Scientist: Which surface does the nanobody cover on this target, a VapC family toxin of a type II toxin-antitoxin system from the TACK group?

The target sequence is MRLFDTTFIIDLVNGDPGAARLAKTVDEEESFAAISVITVHEYLLGVHLAYTGPKEIQDQLEKARRDMIPYQTIPLTTEIAEESSKVQAQMQRRGETPGLNDLYIASTALTLKLALVTRNAQDFRRIPGLKIETY

The starting nanobody is QVQLQESGGGLVQAGGSLRLSCAASGYTSSIIFAGWYRQAPGKEREFVAAILLFDLTFYADSVKGRFTISRDNAKNTVYLQMNSLKPEDTAVYYCAAVLDDDEDKYYWGQGTQVTVSS

Predicted structure:
Amino acid sequence: MRLFDTTFIIDLVNGDPGAARLAKTVDEEESFAAISVITVHEYLLGVHLAYTGPKEIQDQLEKARRDMIPYQTIPLTTEIAEESSKVQAQMQRRGETPGLNDLYIASTALTLKLALVTRNAQDFRRIPGLKIETY
Amino acid sequence: QVQLQESGGGLVQAGGSLRLSCAASGYTSSIIFAGWYRQAPGKEREFVAAILLFDLTFYADSVKGRFTISRDNAKNTVYLQMNSLKPEDTAVYYCAAVLDDDEDKYYWGQGTQVTVSS
Repeated sequence: MRLFDTTFIIDLVNGDPGAARLAKTVDEEESFAAISVITVHEYLLGVHLAYTGPKEIQDQLEKARRDMIPYQTIPLTTEIAEESSKVQAQMQRRGETPGLNDLYIASTALTLKLALVTRNAQDFRRIPGLKIETY
Repeated sequence: QVQLQESGGGLVQAGGSLRLSCAASGYTSSIIFAGWYRQAPGKEREFVAAILLFDLTFYADSVKGRFTISRDNAKNTVYLQMNSLKPEDTAVYYCAAVLDDDEDKYYWGQGTQVTVSS
């Protein structure tokens, strides 16, 4: 079972060979594939920042939503928020301050026992118990 | 070894209901993911519903509001309650599970036929 982040979606859309191979493997296995609601926010934010015309924004939002159709979207639940508080406290005791979006994405994976698929494994390696898959 | 057994399939008229069961045996760890998939003749197998830890549930858009996934912790059994059945729901239904002891391993049942007549 996998949780994909924004970097995977972007790489897949841009034709990255590693992302394409993993997407094909997931399709053939018919394995559960998810994204966080935080990833929905990050991906759609990119559209709103890149485009200014109302028609262009509408067209690109529709495309971005189609890019996310293959994934189940996991909400930020109470259980995930509770895990994020524990993880953030552990990191702050070590003098580390995680980005809030990365904290919630990692906490989603920890709470539901998903493997996090990301290009940026280095940003997540400090989170204990997190399974990370690169492509 | 681990085995999944689906049951509860059959023939039903449109508007009717069925309850599918998926019983898991041959293991000692807990189920962390269970899912239902279906395959109609000449089509690819498609996602129907899933239940994860903390009973977090997901549904395909085509079944939302009509189907309910649930589980019985005492029996290690997963259910799919199918209400307001349509001819389009006719398919072989497969259950899938992932266990806590091997989180990369998907187990699949052999499938149960559901036929919805108009």

Colleague: It covers a patch of loops, a strand and parts of helices, with Met1, Phe32 and Leu112 among the nonpolar residues and Glu30, Glu79, Lys113 and Lys131 among the charged ones. Numbering runs sequentially along each chain, without an antibody scheme. All the structures, and all the verdicts on binding, are computed rather than measured.

Scientist: In the binder's CDR3, Glu103 lies against the target's Lys113. What does changing glutamate 103 to arginine do?

Colleague: Predicted affinity increases, and this variant becomes the parent, the design that further changes build on. Arg103 still touches Lys113, despite their like charges, so the contacts don't explain the gain. Removing an acid from an already acidic loop may help.

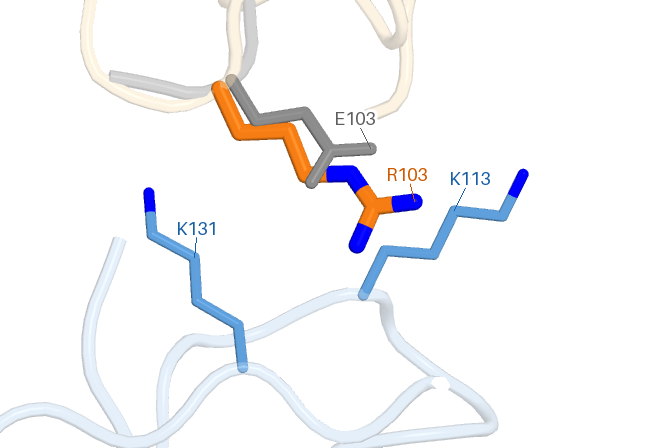
Glutamate 103 to arginine near target Lys113 and Lys131, with the old side chain gray, the new one orange and target residues blue. Throughout, dashed lines are the polar contacts of just the one model drawn; the discussion ignores those that don't recur across predictions.

Scientist: In CDR2, Leu52 rests on the target's Phe32 and Leu112. What about leucine 52 to phenylalanine?

Colleague: It underperforms in silico. The nanobody adopts a different pose, with Phe52 against the target's Leu45, Gly46 and Leu49. The ring is probably too bulky for the original site.

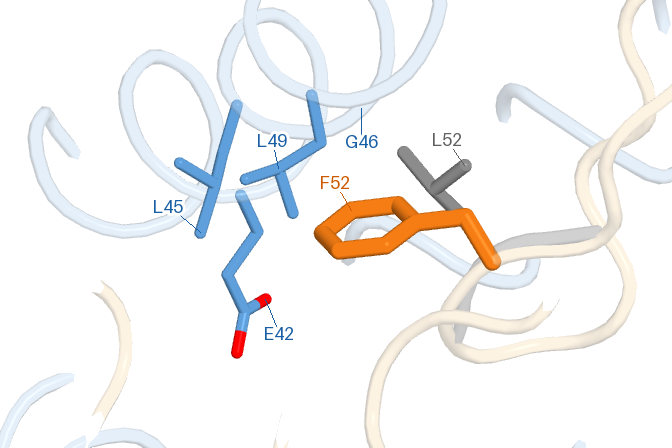
Leucine 52 to phenylalanine near target Glu42, Leu45, Gly46 and Leu49, with the old binder laid onto the new pose.

Scientist: Ile32 in CDR1 touches the target's Met1 and Lys113. How does isoleucine 32 to aspartate fare?

Colleague: The modelled interface deteriorates sharply. Asp32 forms a salt bridge with Lys113 but leaves Met1, which the binder's Tyr106 now touches, and the binder's Asp100 no longer nestles against Lys113. An ion pair seems a poor substitute for nonpolar contact here.

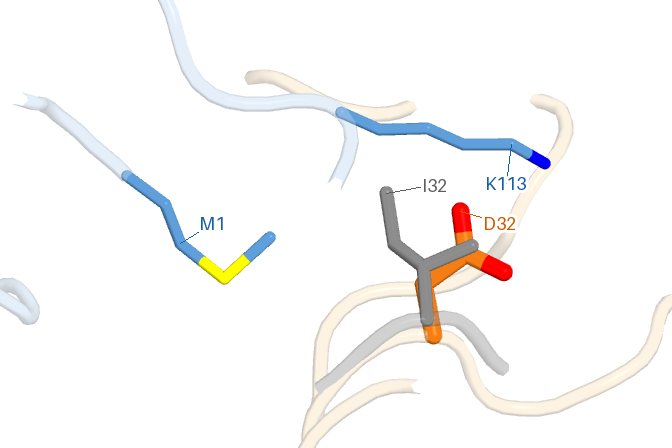
Isoleucine 32 to aspartate, with target Met1 and Lys113.

Scientist: Leu56 in CDR2 sits against the target's Pro75 and Leu112. And leucine 56 to phenylalanine?

Colleague: That is predicted to impair binding. The ring keeps Leu112 and reaches the target's Ile74, Thr77 and Ile80, but loses Pro75, while the binder's Ala50 parts from target Phe32. The added bulk may unseat the loop.

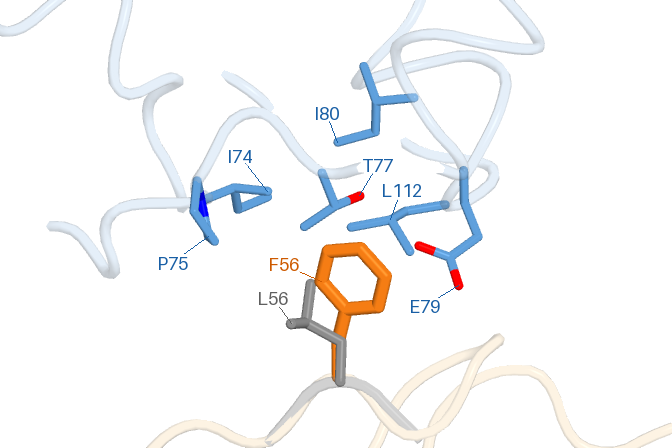
Leucine 56 to phenylalanine among target Ile74, Pro75, Thr77, Glu79, Ile80 and Leu112.

Scientist: Back at the binder's Ile32, beside target Met1 and Lys113, what about isoleucine 32 to alanine?

Colleague: It is predicted to be very harmful, and no reliable pose emerges. Taken with the aspartate result, this suggests the site needs a sizeable hydrophobic side chain.

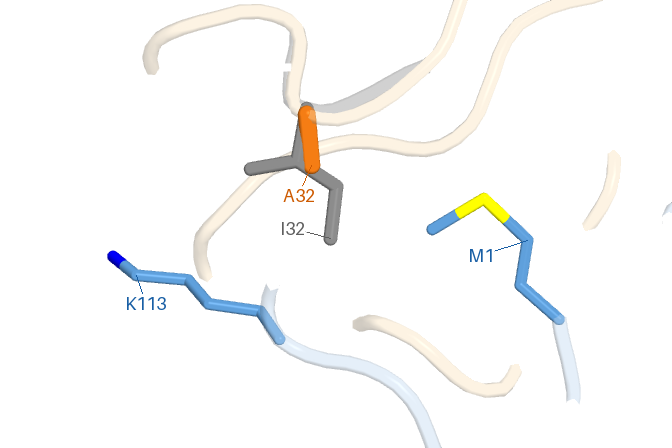
Isoleucine 32 to alanine, with target Met1 and Lys113.

Scientist: The parent's Arg103 leans on the target's Lys113. What happens with arginine 103 to threonine?

Colleague: The change is predicted to be harmless, though no gain, so arginine stays. Thr103 hydrogen-bonds to the target's Lys131 instead. A positive charge appears unnecessary here.

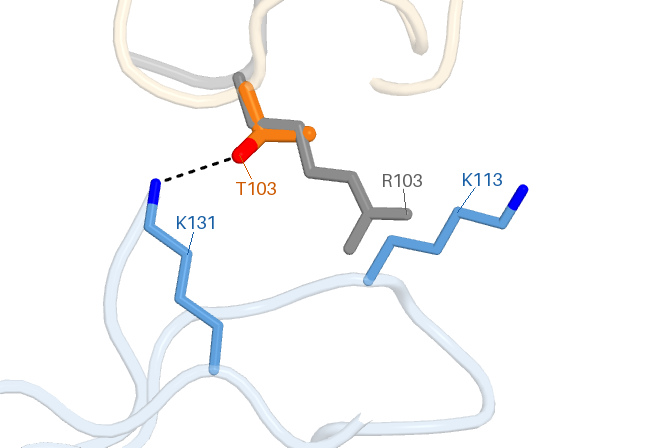
Arginine 103 to threonine, with target Lys113 and Lys131.

Scientist: Phe54 in CDR2 lies over the target's Glu79 and Thr111. Suppose we change phenylalanine 54 to leucine?

Colleague: Predicted affinity decreases. Leu54 keeps Glu79 but trades Thr111 for Leu112, and the binder's Leu56 picks up target Thr77. A flat ring probably covers this spot better than a branched chain.

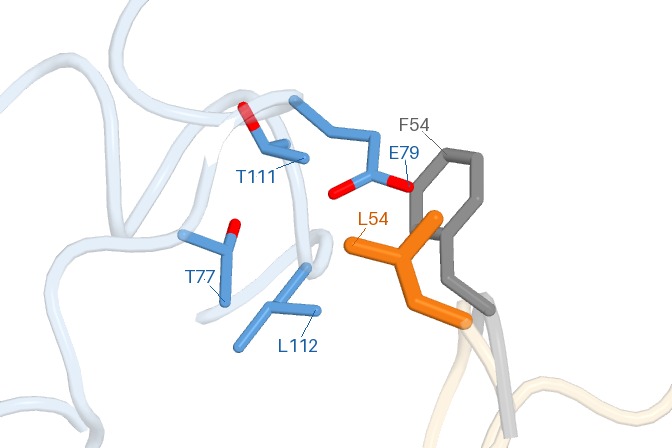
Phenylalanine 54 to leucine near target Thr77, Glu79, Thr111 and Leu112.

Scientist: Phe33 in CDR1 contacts the target's Met1 and Phe32. How about phenylalanine 33 to valine?

Colleague: The variant underperforms in silico. Val33 touches only Met1, so the likely cost is the lost contact between the two aromatic rings.

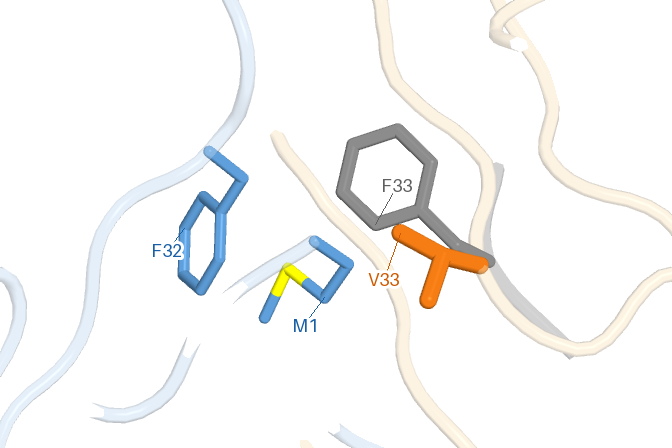
Phenylalanine 33 to valine, with target Met1 and Phe32.

Scientist: In the parent, Val98 of CDR3 also touches target Met1. What does valine 98 to alanine do?

Colleague: It is predicted to be harmful. Ala98 has no lasting contact with the target. The binder's Tyr106 now meets Met1, but apparently cannot make up for the missing methyl groups.

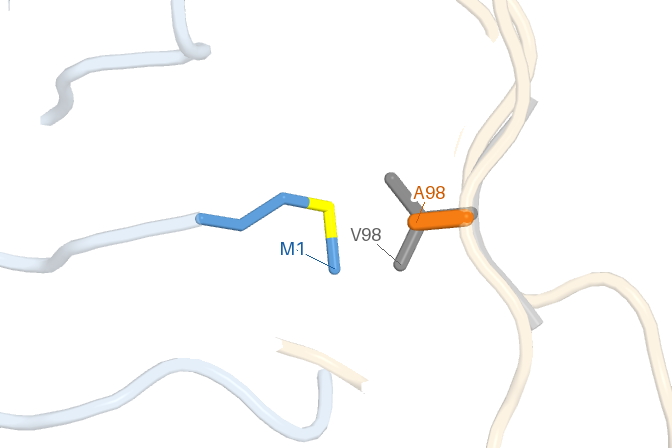
Valine 98 to alanine, with target Met1.

Scientist: The parent's Asp104, in CDR3, forms a salt bridge with the target's Lys131. And aspartate 104 to proline?

Colleague: The modelled interface deteriorates. Pro104 only grazes Lys131, the binder's Arg103 leaves Lys113, and its Tyr106 gains Met1. Proline removes the charge and restricts the backbone, and either could be responsible.

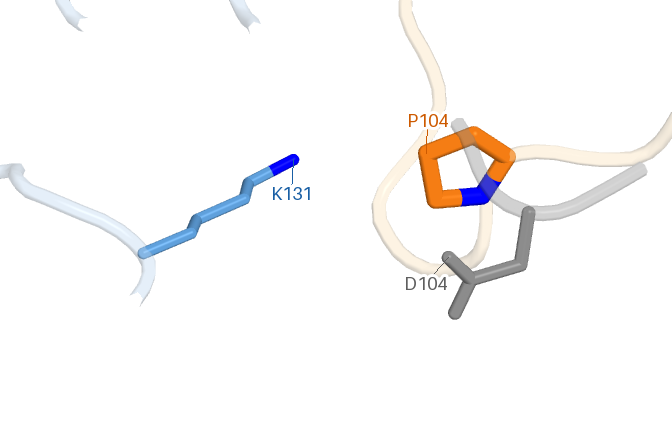
Aspartate 104 to proline, with target Lys131.

Scientist: Returning to the binder's Phe54, over target Glu79 and Thr111, what about phenylalanine 54 to tyrosine?

Colleague: Predicted affinity decreases steeply. Tyr54 touches the same residues, so the contacts offer no explanation. The hydroxyl may be crowded, or shielded from water without a hydrogen-bond partner.

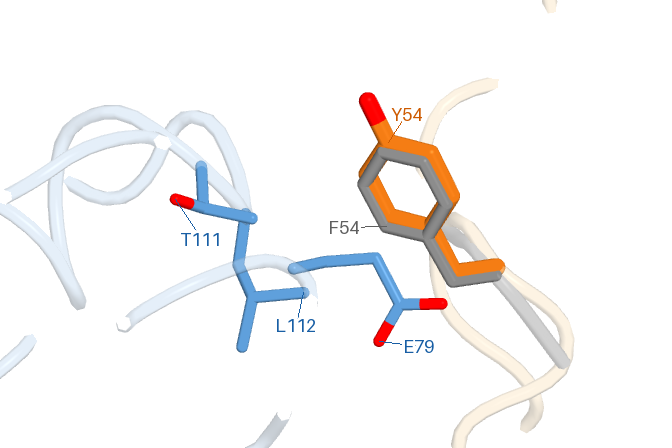
Phenylalanine 54 to tyrosine near target Glu79, Thr111 and Leu112.

Scientist: Take the binder's Leu56 again, against target Pro75 and Leu112. How does leucine 56 to glutamate fare?

Colleague: It is predicted to impair binding severely, and the model finds no convincing pose. Pressing a charge onto nonpolar residues, near the target's own Glu79, is probably costly.

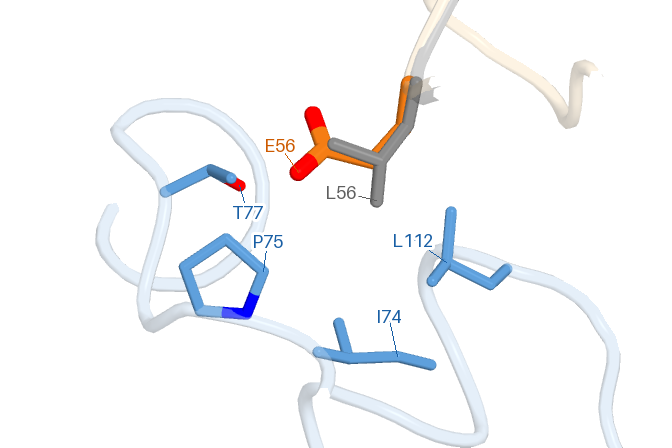
Leucine 56 to glutamate near target Ile74, Pro75, Thr77 and Leu112.

Scientist: Tyr106 in CDR3 touches the target's Ser31 and hydrogen-bonds to the backbone of its Phe32. What about tyrosine 106 to phenylalanine?

Colleague: It underperforms by a wide margin in silico, with no dependable pose. Only the hydroxyl is removed, which suggests that its hydrogen bond anchors the nanobody.

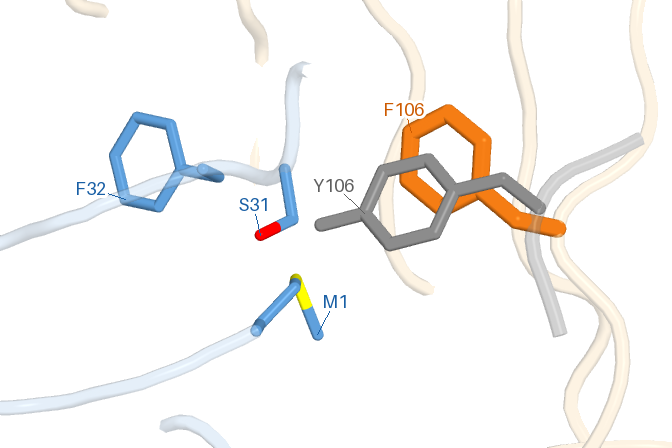
Tyrosine 106 to phenylalanine near target Met1, Ser31 and Phe32, with the variant laid onto the earlier design's pose.

Scientist: And leucine 56 to tyrosine, where the binder meets target Pro75 and Leu112?

Colleague: That is predicted to be harmful. Tyr56 touches the target's Ile74, Thr77 and Leu112 and hydrogen-bonds to Thr77 and Glu79. Like phenylalanine, though, it loses Pro75, so leucine's fit seems worth more than the extra bonds.

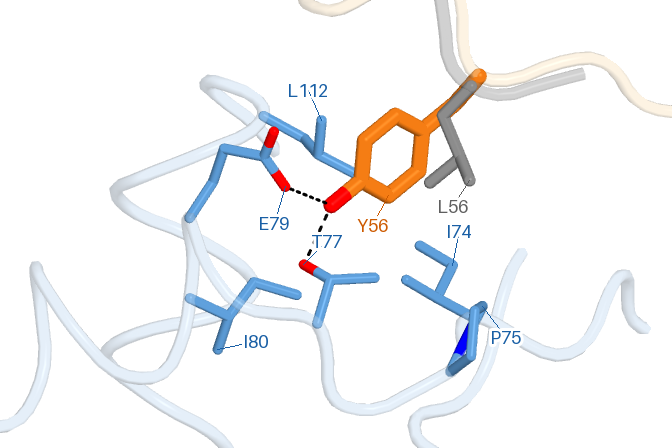
Leucine 56 to tyrosine among target Ile74, Pro75, Thr77, Glu79, Ile80 and Leu112.

Scientist: The binder's Phe33 rests on target Met1 and Phe32. What does phenylalanine 33 to tyrosine do?

Colleague: The modelled interface improves, and this becomes the parent, carrying Arg103 along. Tyr33 keeps the aromatic contact that valine loses. Its partners are unchanged, however, so they don't reveal why the hydroxyl helps.

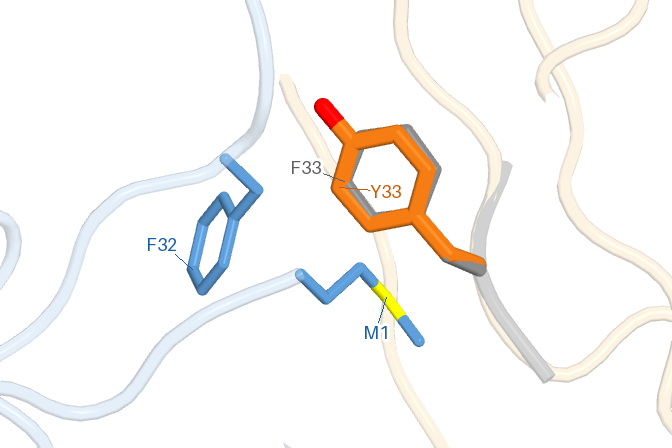
Phenylalanine 33 to tyrosine, with target Met1 and Phe32.

Scientist: Leu53 in CDR2 lies against the target's Leu112 and Lys113. How about leucine 53 to glutamine?

Colleague: Predicted affinity decreases greatly. Gln53 keeps only Leu112, and the binder's Leu56 loses target Pro75. Leucine probably suits the hydrocarbon stem of the lysine better than an amide does, and may steady the loop.

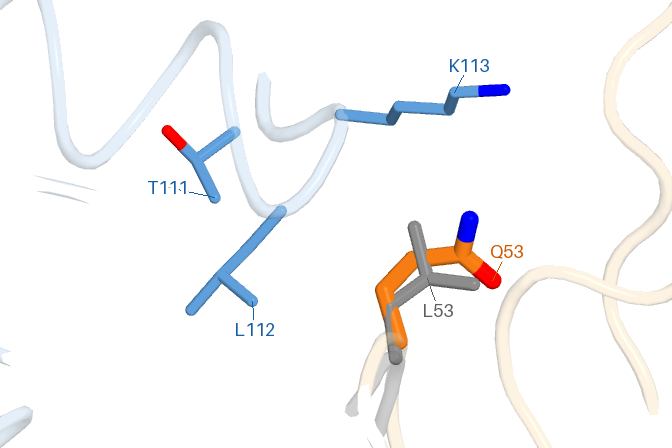
Leucine 53 to glutamine near target Thr111, Leu112 and Lys113.

Scientist: The binder's Arg103 still sits by target Lys113. What happens with arginine 103 to histidine?

Colleague: It performs about as well as the parent in silico, and arginine stays. His103 touches Lys113 without the close pairing of like charges. Since threonine is also tolerated, the earlier gain probably comes from losing glutamate.

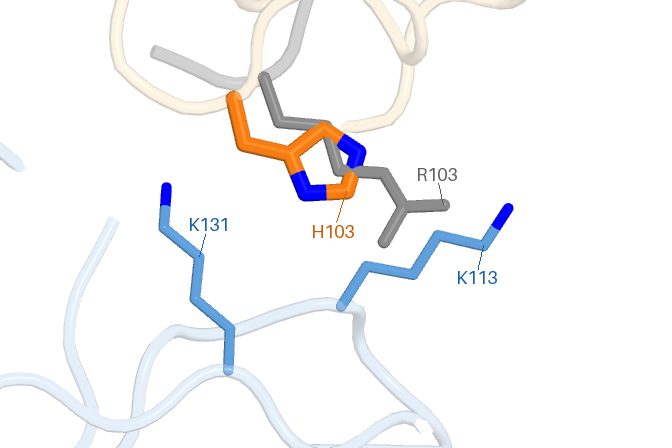
Arginine 103 to histidine, with target Lys113 and Lys131.

Scientist: Which design is best overall?

Colleague: The one combining glutamate 103 to arginine with phenylalanine 33 to tyrosine. It far outperforms the start in silico, although confidence in its modelled interface is only moderate.

Its sequence is QVQLQESGGGLVQAGGSLRLSCAASGYTSSIIYAGWYRQAPGKEREFVAAILLFDLTFYADSVKGRFTISRDNAKNTVYLQMNSLKPEDTAVYYCAAVLDDDRDKYYWGQGTQVTVSS

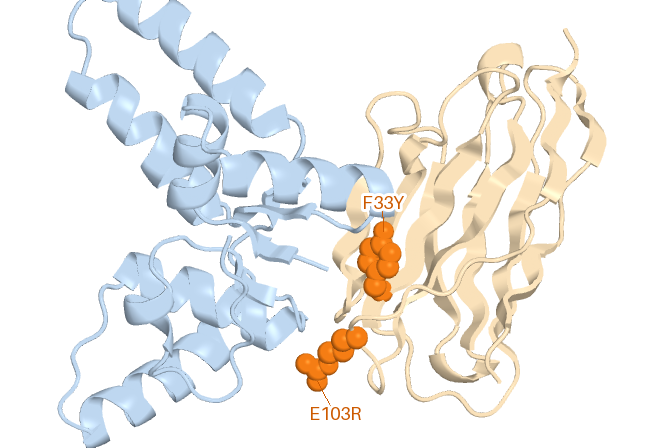
The whole final complex, with the target pale blue, the binder pale orange and the side chains changed from the start as orange spheres.

Scientist: So what does this target want from a binder?

Colleague: The predictions favor closely fitted nonpolar contacts. Around target Met1, that means the binder's Ile32, Val98 and an aromatic ring at 33, preferably tyrosine, which also reaches target Phe32. In CDR2 they favor leucines at 52, 53 and 56, covering the target's Phe32, Leu112, Lys113 and Pro75, and phenylalanine at 54 over Glu79 and Thr111.

Among polar contacts, they favor the binder's Tyr106 bonded to the backbone of target Phe32, and its Asp104 paired with Lys131. Binder position 103 accepts arginine, threonine or histidine. The binder's Asp100 pairs with Lys113 and its framework holds target Glu30, but no variant tests those positions.

In the binder, the predictions argue against rings at 52 or 56, small residues at 32, 33 or 98, acids at 32, 56 or 103, glutamine at 53 and proline at 104. Hydroxyls depend on their setting: one is favored at 33 and 106, and strongly disfavored at 54.